The target is a HEPN domain-containing protein from Archaea.

Target sequence: MMDAAEEQRMLEQKVGKALEEARAKLDLAMDNLSKGGTDSVKKVWLAEEASEYCSLLYSLTYGLEDEDPPVPVRKRNAEPTSLVHESSESLRRATELRGKSPLEGYQYLRTAVYKLRQAHHILEKAGTKRR

Starting binder sequence: HKSLADKIIEEFIEEYYEIMEKVEDGEEEDVKEAKEELEELADKLEEMKDNGDYDKEKLAEYVAKVKNAINFLEDYLEDLNN

The two are predicted to dock like this:
Amino acid sequence: MMDAAEEQRMLEQKVGKALEEARAKLDLAMDNLSKGGTDSVKKVWLAEEASEYCSLLYSLTYGLEDEDPPVPVRKRNAEPTSLVHESSESLRRATELRGKSPLEGYQYLRTAVYKLRQAHHILEKAGTKRR
Amino acid sequence: HKSLADKIIEEFIEEYYEIMEKVEDGEEEDVKEAKEELEELADKLEEMKDNGDYDKEKLAEYVAKVKNAINFLEDYLEDLNN
């Protein structure tokens, strides 16, 4: 049985790994979109899921489960590539704020998740129309 | 700060993520396997909700997350077959 301090260090290590993995999946999604790849819906969704996992783990690690940070207002006619790029920047900011300002970092994580979810929705609808 | 419920939820998040790794690089059969595993995970979460003193709100959130993933994989598989 680990004591509380050791458990916290382990969770913070997991958050760090989760942030790196989410950023890597975001990079893959951006690369796929820039090349006109046929798998962009899956890549964007996986980046969204990795960011959501990171967000949940982050909230557990820093005791933020009951926080409900504001999400950005949905922009009409947003482009998926722009949303994915903005999500990547938000995730970078969350990485920089980890351990310094956990609540502010969490706000950026939620922003990244929201924008990826919107990008996924747009891409999914475009695919459905093409049927 | 961390309750027993929080530790149990962390374990389910890890299991969920392991299942989702099969989708990342997988083919249609890997996606089908992942969907079946997510269905089993959802069943386990529903049993925990019925049989335990766990935080029912947090369990409901995770059930919803798992069901949303199942729906995505169903749609993805449907698109592959059409």

All structures and effects on binding here are computed, not measured, and reflect how a structure prediction model judges the interface.

## Candidate 1

With K7R and E14Q in place, the binder is predicted to bind worse than the starting design, which remains the current lead. Both edits fall in the binder's first helix. Neither design settles into a reliable position on the target, so there are no contacts to compare.

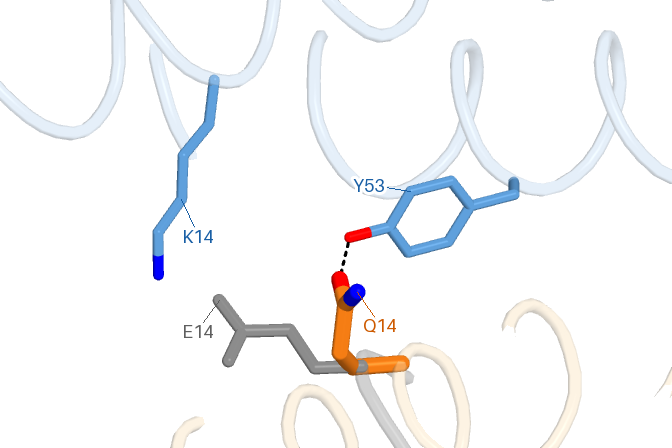
E14Q near target Lys14 and Tyr53, with the old side chain gray, the new one orange and target residues blue. The close-ups each come from a single predicted structure, whose polar contacts are dashed; the text counts only contacts that most of the models share.

## Candidate 2

Predicted binding strength for the F72W variant is lower than for the current lead. The edit enlarges an aromatic side chain in the binder's third helix, but with the docking still uncertain, we cannot say why it hurts.

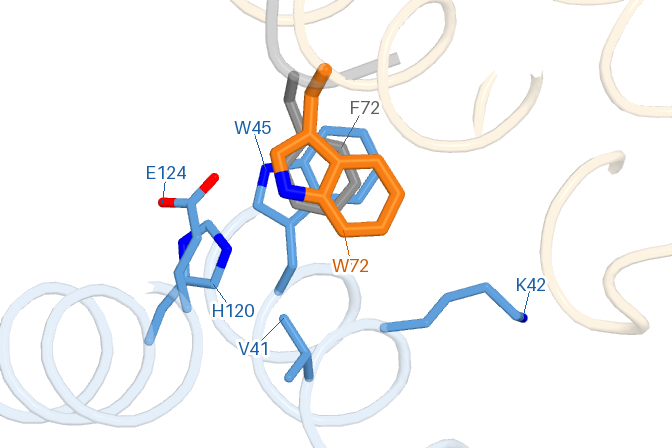
F72W near target Val41, Trp45 and His120.

## Candidate 3

For predicted binding, the combination of E10T, I13R and L73F is detrimental. It removes an acid and adds a positive charge in the first helix, and places a ring in the third. No dependable binding mode emerges to explain the loss.

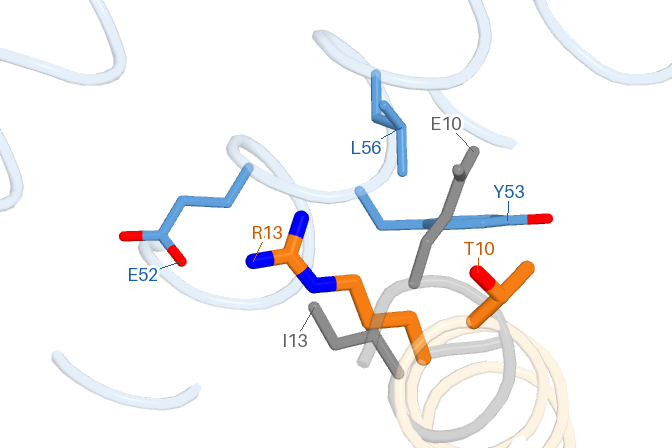
I13R and E10T near target Glu52, Tyr53 and Leu56, with the old binder overlaid on the new pose.

## Candidate 4

The F72L variant is expected to bind worse than the current lead. Leucine keeps the position hydrophobic but gives up the ring. The placement stays unresolved, and we learn only that this smaller side chain, like the larger tryptophan, fares worse than phenylalanine here.

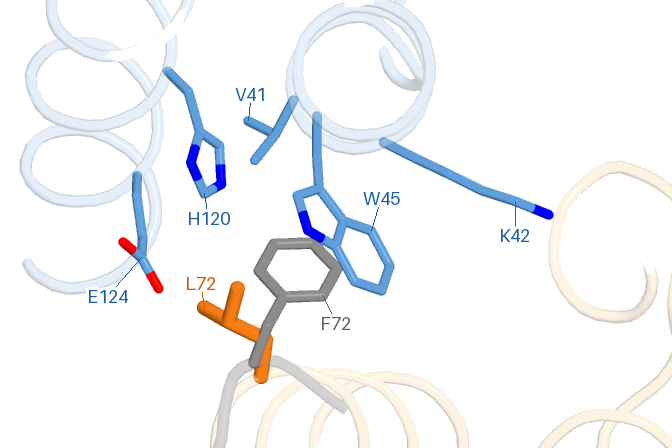
F72L near target Val41, Trp45 and His120.

## Candidate 5

Introduced together, E14D, Y16N and F72I impair modelled binding. The binder shortens an acid and loses two aromatic rings, but without a trustworthy complex the cause remains open.

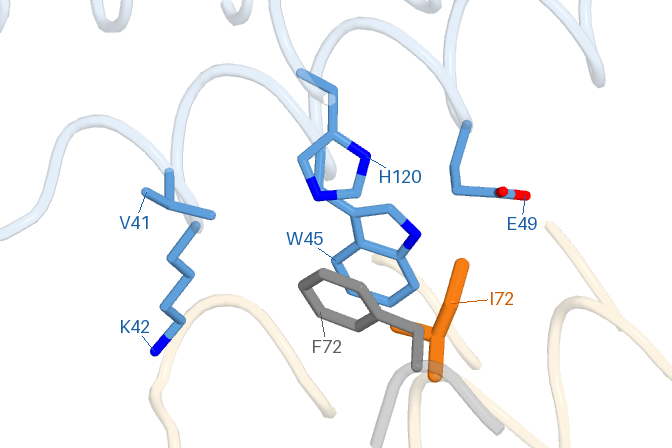
F72I near target Val41, Trp45 and Glu49.

## Candidate 6

With E14Q, F72W and D79P, the binder is predicted to bind worse. Proline lacks a backbone amide hydrogen and may disturb the third helix, although the other two edits have already appeared in weaker candidates. Again, no reliable contacts are available.

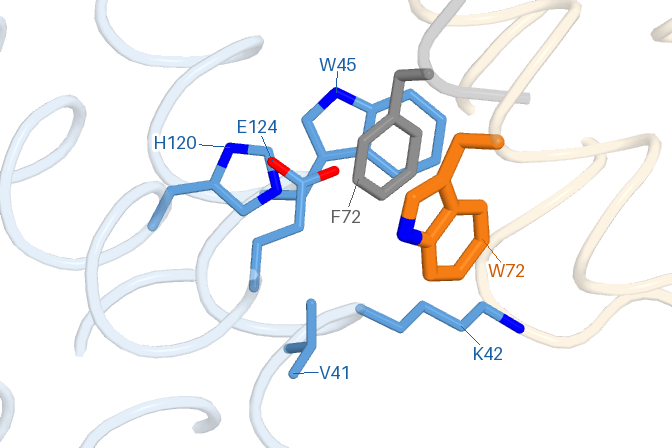
F72W near target Val41, Trp45 and Glu124.

## Candidate 7

Predicted binding strength with M20V and D79E is far higher, and this candidate becomes the current lead. The binder now docks in a well-defined position. Its Val20, in the first helix, rests against target Trp45 and Glu49, while its Glu79, in the third, only grazes target Gly127.

A compact valine may let the helix sit closer to the target's tryptophan than the longer methionine does. That is an inference, since the two edits arrive together.

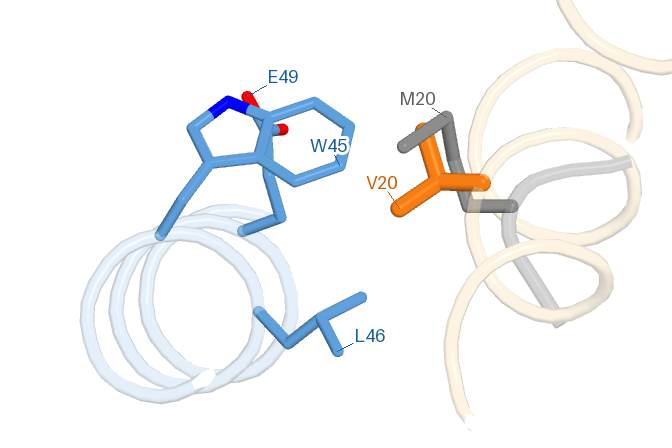
M20V near target Trp45, Leu46 and Glu49.

## Candidate 8

For predicted binding, Y16E with L73V is neutral, so the current lead stays. Binder Tyr16 packs against target Glu49 and hydrogen-bonds to it, whereas Glu16 brings a like charge close. Binder position 73 keeps its contact with target Trp45. New contacts elsewhere, including a hydrogen bond from binder Tyr17 to target Glu21, may offset the repulsion.

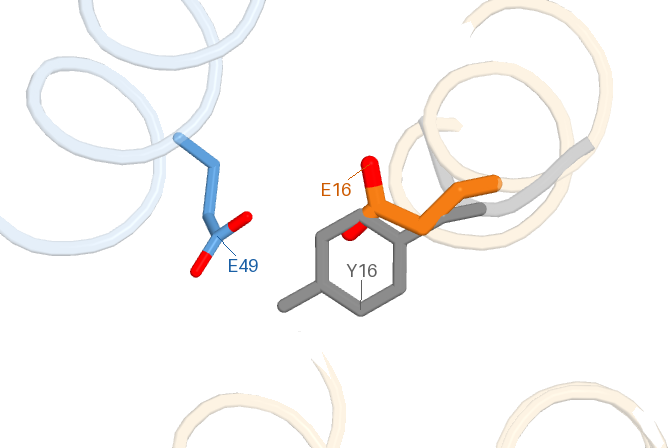
Y16E near target Glu49.

## Candidate 9

The variant carrying E14D, E24A and Y76F is expected to bind about equally, and is not kept. Binder Asp14 preserves the salt bridge to target Lys14 and the hydrogen bond to target Tyr53. Ala24 loses the bridge to target Lys25, but binder Glu21 picks it up, perhaps compensating. Phe76 still lies against target Lys42, though it has no hydroxyl to offer target Asp39.

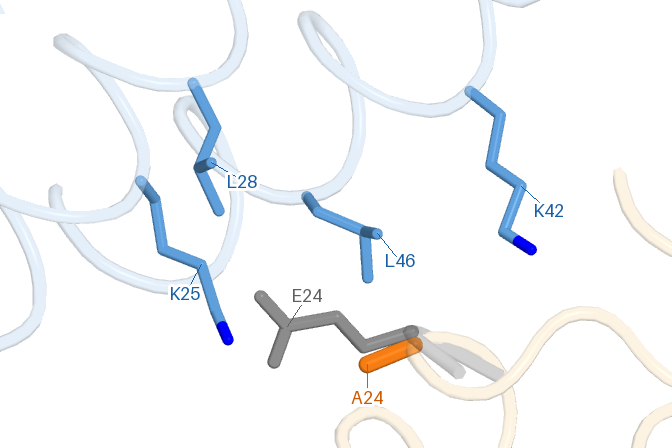
E24A near target Lys25, Lys42 and Leu46.

## Candidate 10

Swapped into the current lead, K2L, E14I and L73M leave modelled binding essentially unchanged, and are dropped. In the binder's N-terminal loop, Lys2 has no lasting partner, whereas Leu2 nestles against target Leu11 and Leu60. However, Ile14 gives up the polar bonds to target Lys14 and Tyr53, and Met73 only brushes target Trp45. Gains and losses may cancel.

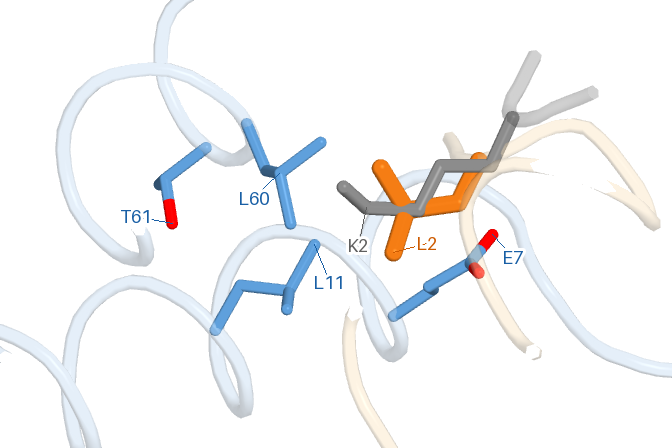
K2L near target Leu11 and Leu60.

## Candidate 11

With E24K and N71R in place, the binder is predicted to bind worse, so the current lead stands. Binder Lys24 keeps a backbone hydrogen bond with target Lys42 but loses the bridge to target Lys25 and the packing on target Leu46. Binder position 71 has no regular partner either way. Since alanine at 24 is tolerated in Candidate 9, placing a positive charge near two target lysines may matter more than losing the bridge.

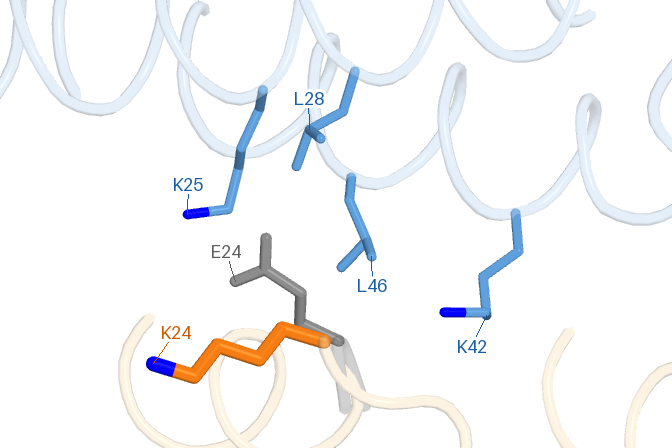
E24K near target Lys25, Lys42 and Leu46.

## Candidate 12

Predicted binding strength for F72Y is level with the current lead, which is retained. Both rings sit against target Val41, Trp45 and His120, suggesting that this patch accepts either. Tyrosine also reaches target Glu124, while binder Tyr76 loses its hydrogen bond to target Asp39.

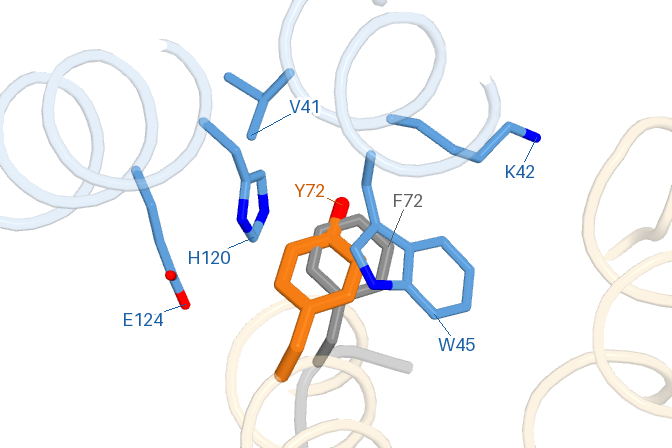
F72Y near target Val41, Trp45, His120 and Glu124.

## Candidate 13

For predicted binding, K2M is beneficial, and it enters the current lead. Where the binder's lysine finds no steady partner, methionine packs against target Leu11. This single edit isolates the gain, which probably comes from covering a nonpolar surface. Leucine makes a similar contact in Candidate 10, where the accompanying edits may mask a benefit.

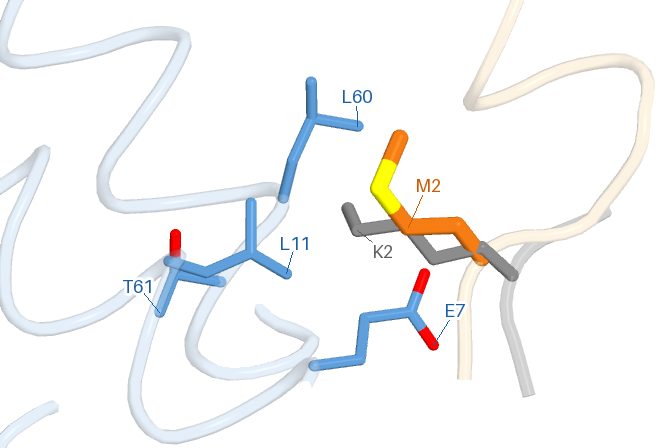
K2M near target Glu7, Leu11 and Leu60.

## Candidate 14

The variant with M2K, Y54R and E79D is expected to bind worse, and is discarded. Binder Lys2 abandons target Leu11 and merely skims target Glu7, while binder loop position 54 stays out of steady contact. Asp79 gains a salt bridge to target Arg131, but this does not rescue the design. Given Candidate 13, losing the methionine is the likeliest cause.

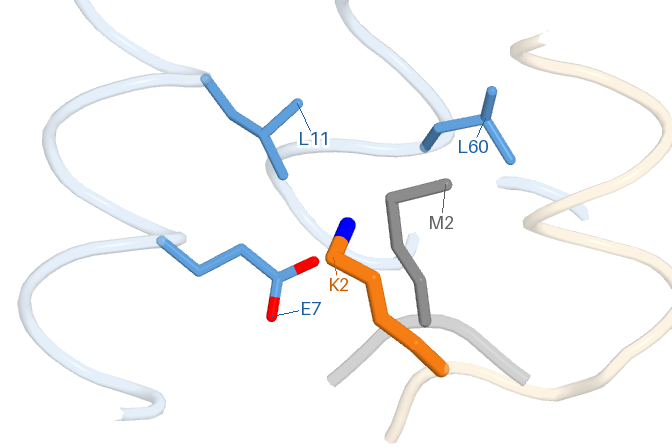
M2K near target Glu7, Leu11 and Leu60.

## Candidate 15

Swapped into the current lead, V23E and F72I severely impair modelled binding, and neither is kept. In the current lead, binder Val23 packs on target Lys42 and Trp45, and binder Phe72 on target Val41 and Trp45. The variant no longer docks reliably at all. Adding a charge and removing a ring beside the same tryptophan may dismantle a central hydrophobic cluster, though we cannot divide the blame.

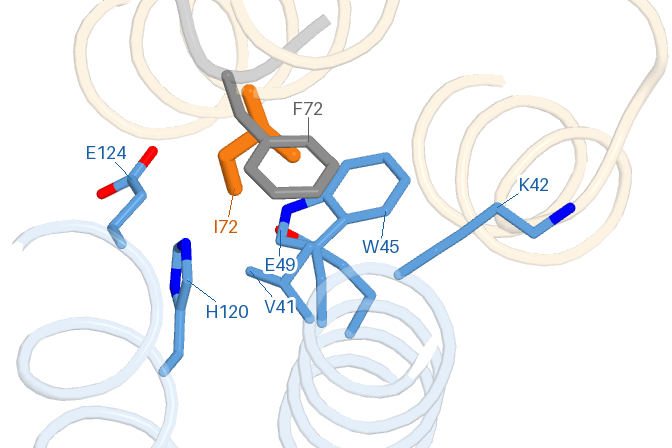
F72I near target Val41, Trp45 and His120, with the variant overlaid on the earlier design's pose.

## Candidate 16

With E10L, D53L and K65I, the binder is predicted to bind better and becomes the current lead. Binder position 10 trades a salt bridge with target Lys14 for packing on target Leu11 and Leu60. In the third helix, position 65 trades bridges with target Glu49 and Glu52 for packing on Glu52 and Leu56. Binder loop position 53 makes no steady contact before or after.

Exposed salt bridges often contribute little because water competes for the charges, so covering the target's leucines may be worth more. No edit can be credited individually.

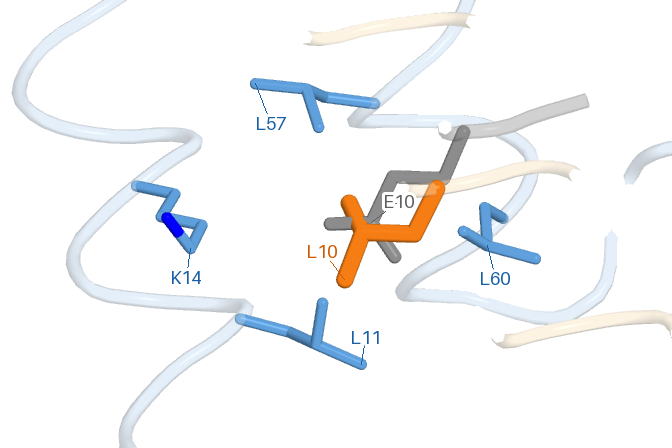
E10L near target Leu11, Lys14 and Leu60.

## Candidate 17

Predicted binding strength with D75R and N82Q is about level, so the current lead stays. Binder Arg75 turns a like-charge pairing with target Glu124 into a salt bridge, while Gln82 loses a faint contact with target Arg131. The contacts do not explain why the better charge match brings no gain.

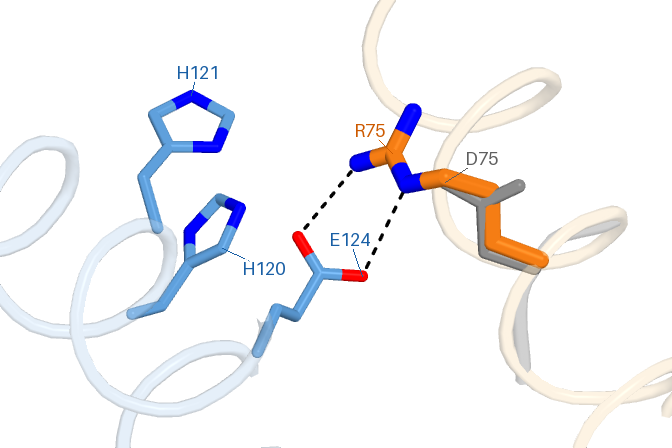
D75R near target His120, His121 and Glu124.

## Candidate 18

For predicted binding, Y54Q with N82I is neutral, and the pair is not adopted. Binder Gln54 gives up a glancing contact with target Glu65, and Ile82, like the asparagine before it, scarcely reaches target Arg131. Both loop positions appear peripheral.

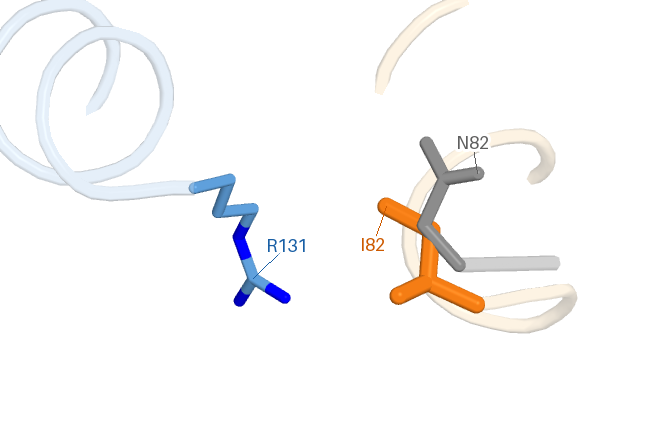
N82I near target Arg131.

## The final design

Candidate 16 is the best overall, with far better predicted binding than the start. It carries K2M, E10L, M20V, D53L, K65I and D79E.

Final binder sequence: HMSLADKIILEFIEEYYEIVEKVEDGEEEDVKEAKEELEELADKLEEMKDNGLYDKEKLAEYVAIVKNAINFLEDYLEELNN

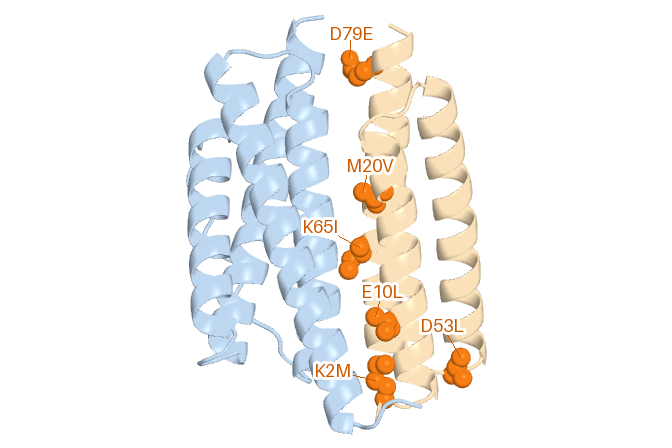
The final complex, with the target pale blue, the binder pale orange and side chains that differ from the start as orange spheres.

The predictions favor nonpolar coverage of two target regions. Around target Trp45, the binder uses compact valines at 20 and 23, a leucine or valine at 73, and phenylalanine or tyrosine at 72. Along target Leu11, Tyr53, Leu56 and Leu60, it uses hydrophobic Met2, Leu10, Ile13 and Ile65.

Polar groups complete the modelled interface. Binder Glu14 and Glu24 pair with target Lys14 and Lys25, and binder Tyr16, Tyr17 and Tyr76 hydrogen-bond to target Glu49, Glu21 and Asp39. These bonds appear more negotiable, and extra salt bridges do not guarantee a gain.

The predictions argue against lysine at binder position 2 and against tryptophan or leucine at 72, the latter two tested only in the starting design. On evidence from combined edits, they also disfavor a positive charge at 24 and, most strongly, a charge at 23 together with loss of the ring at 72.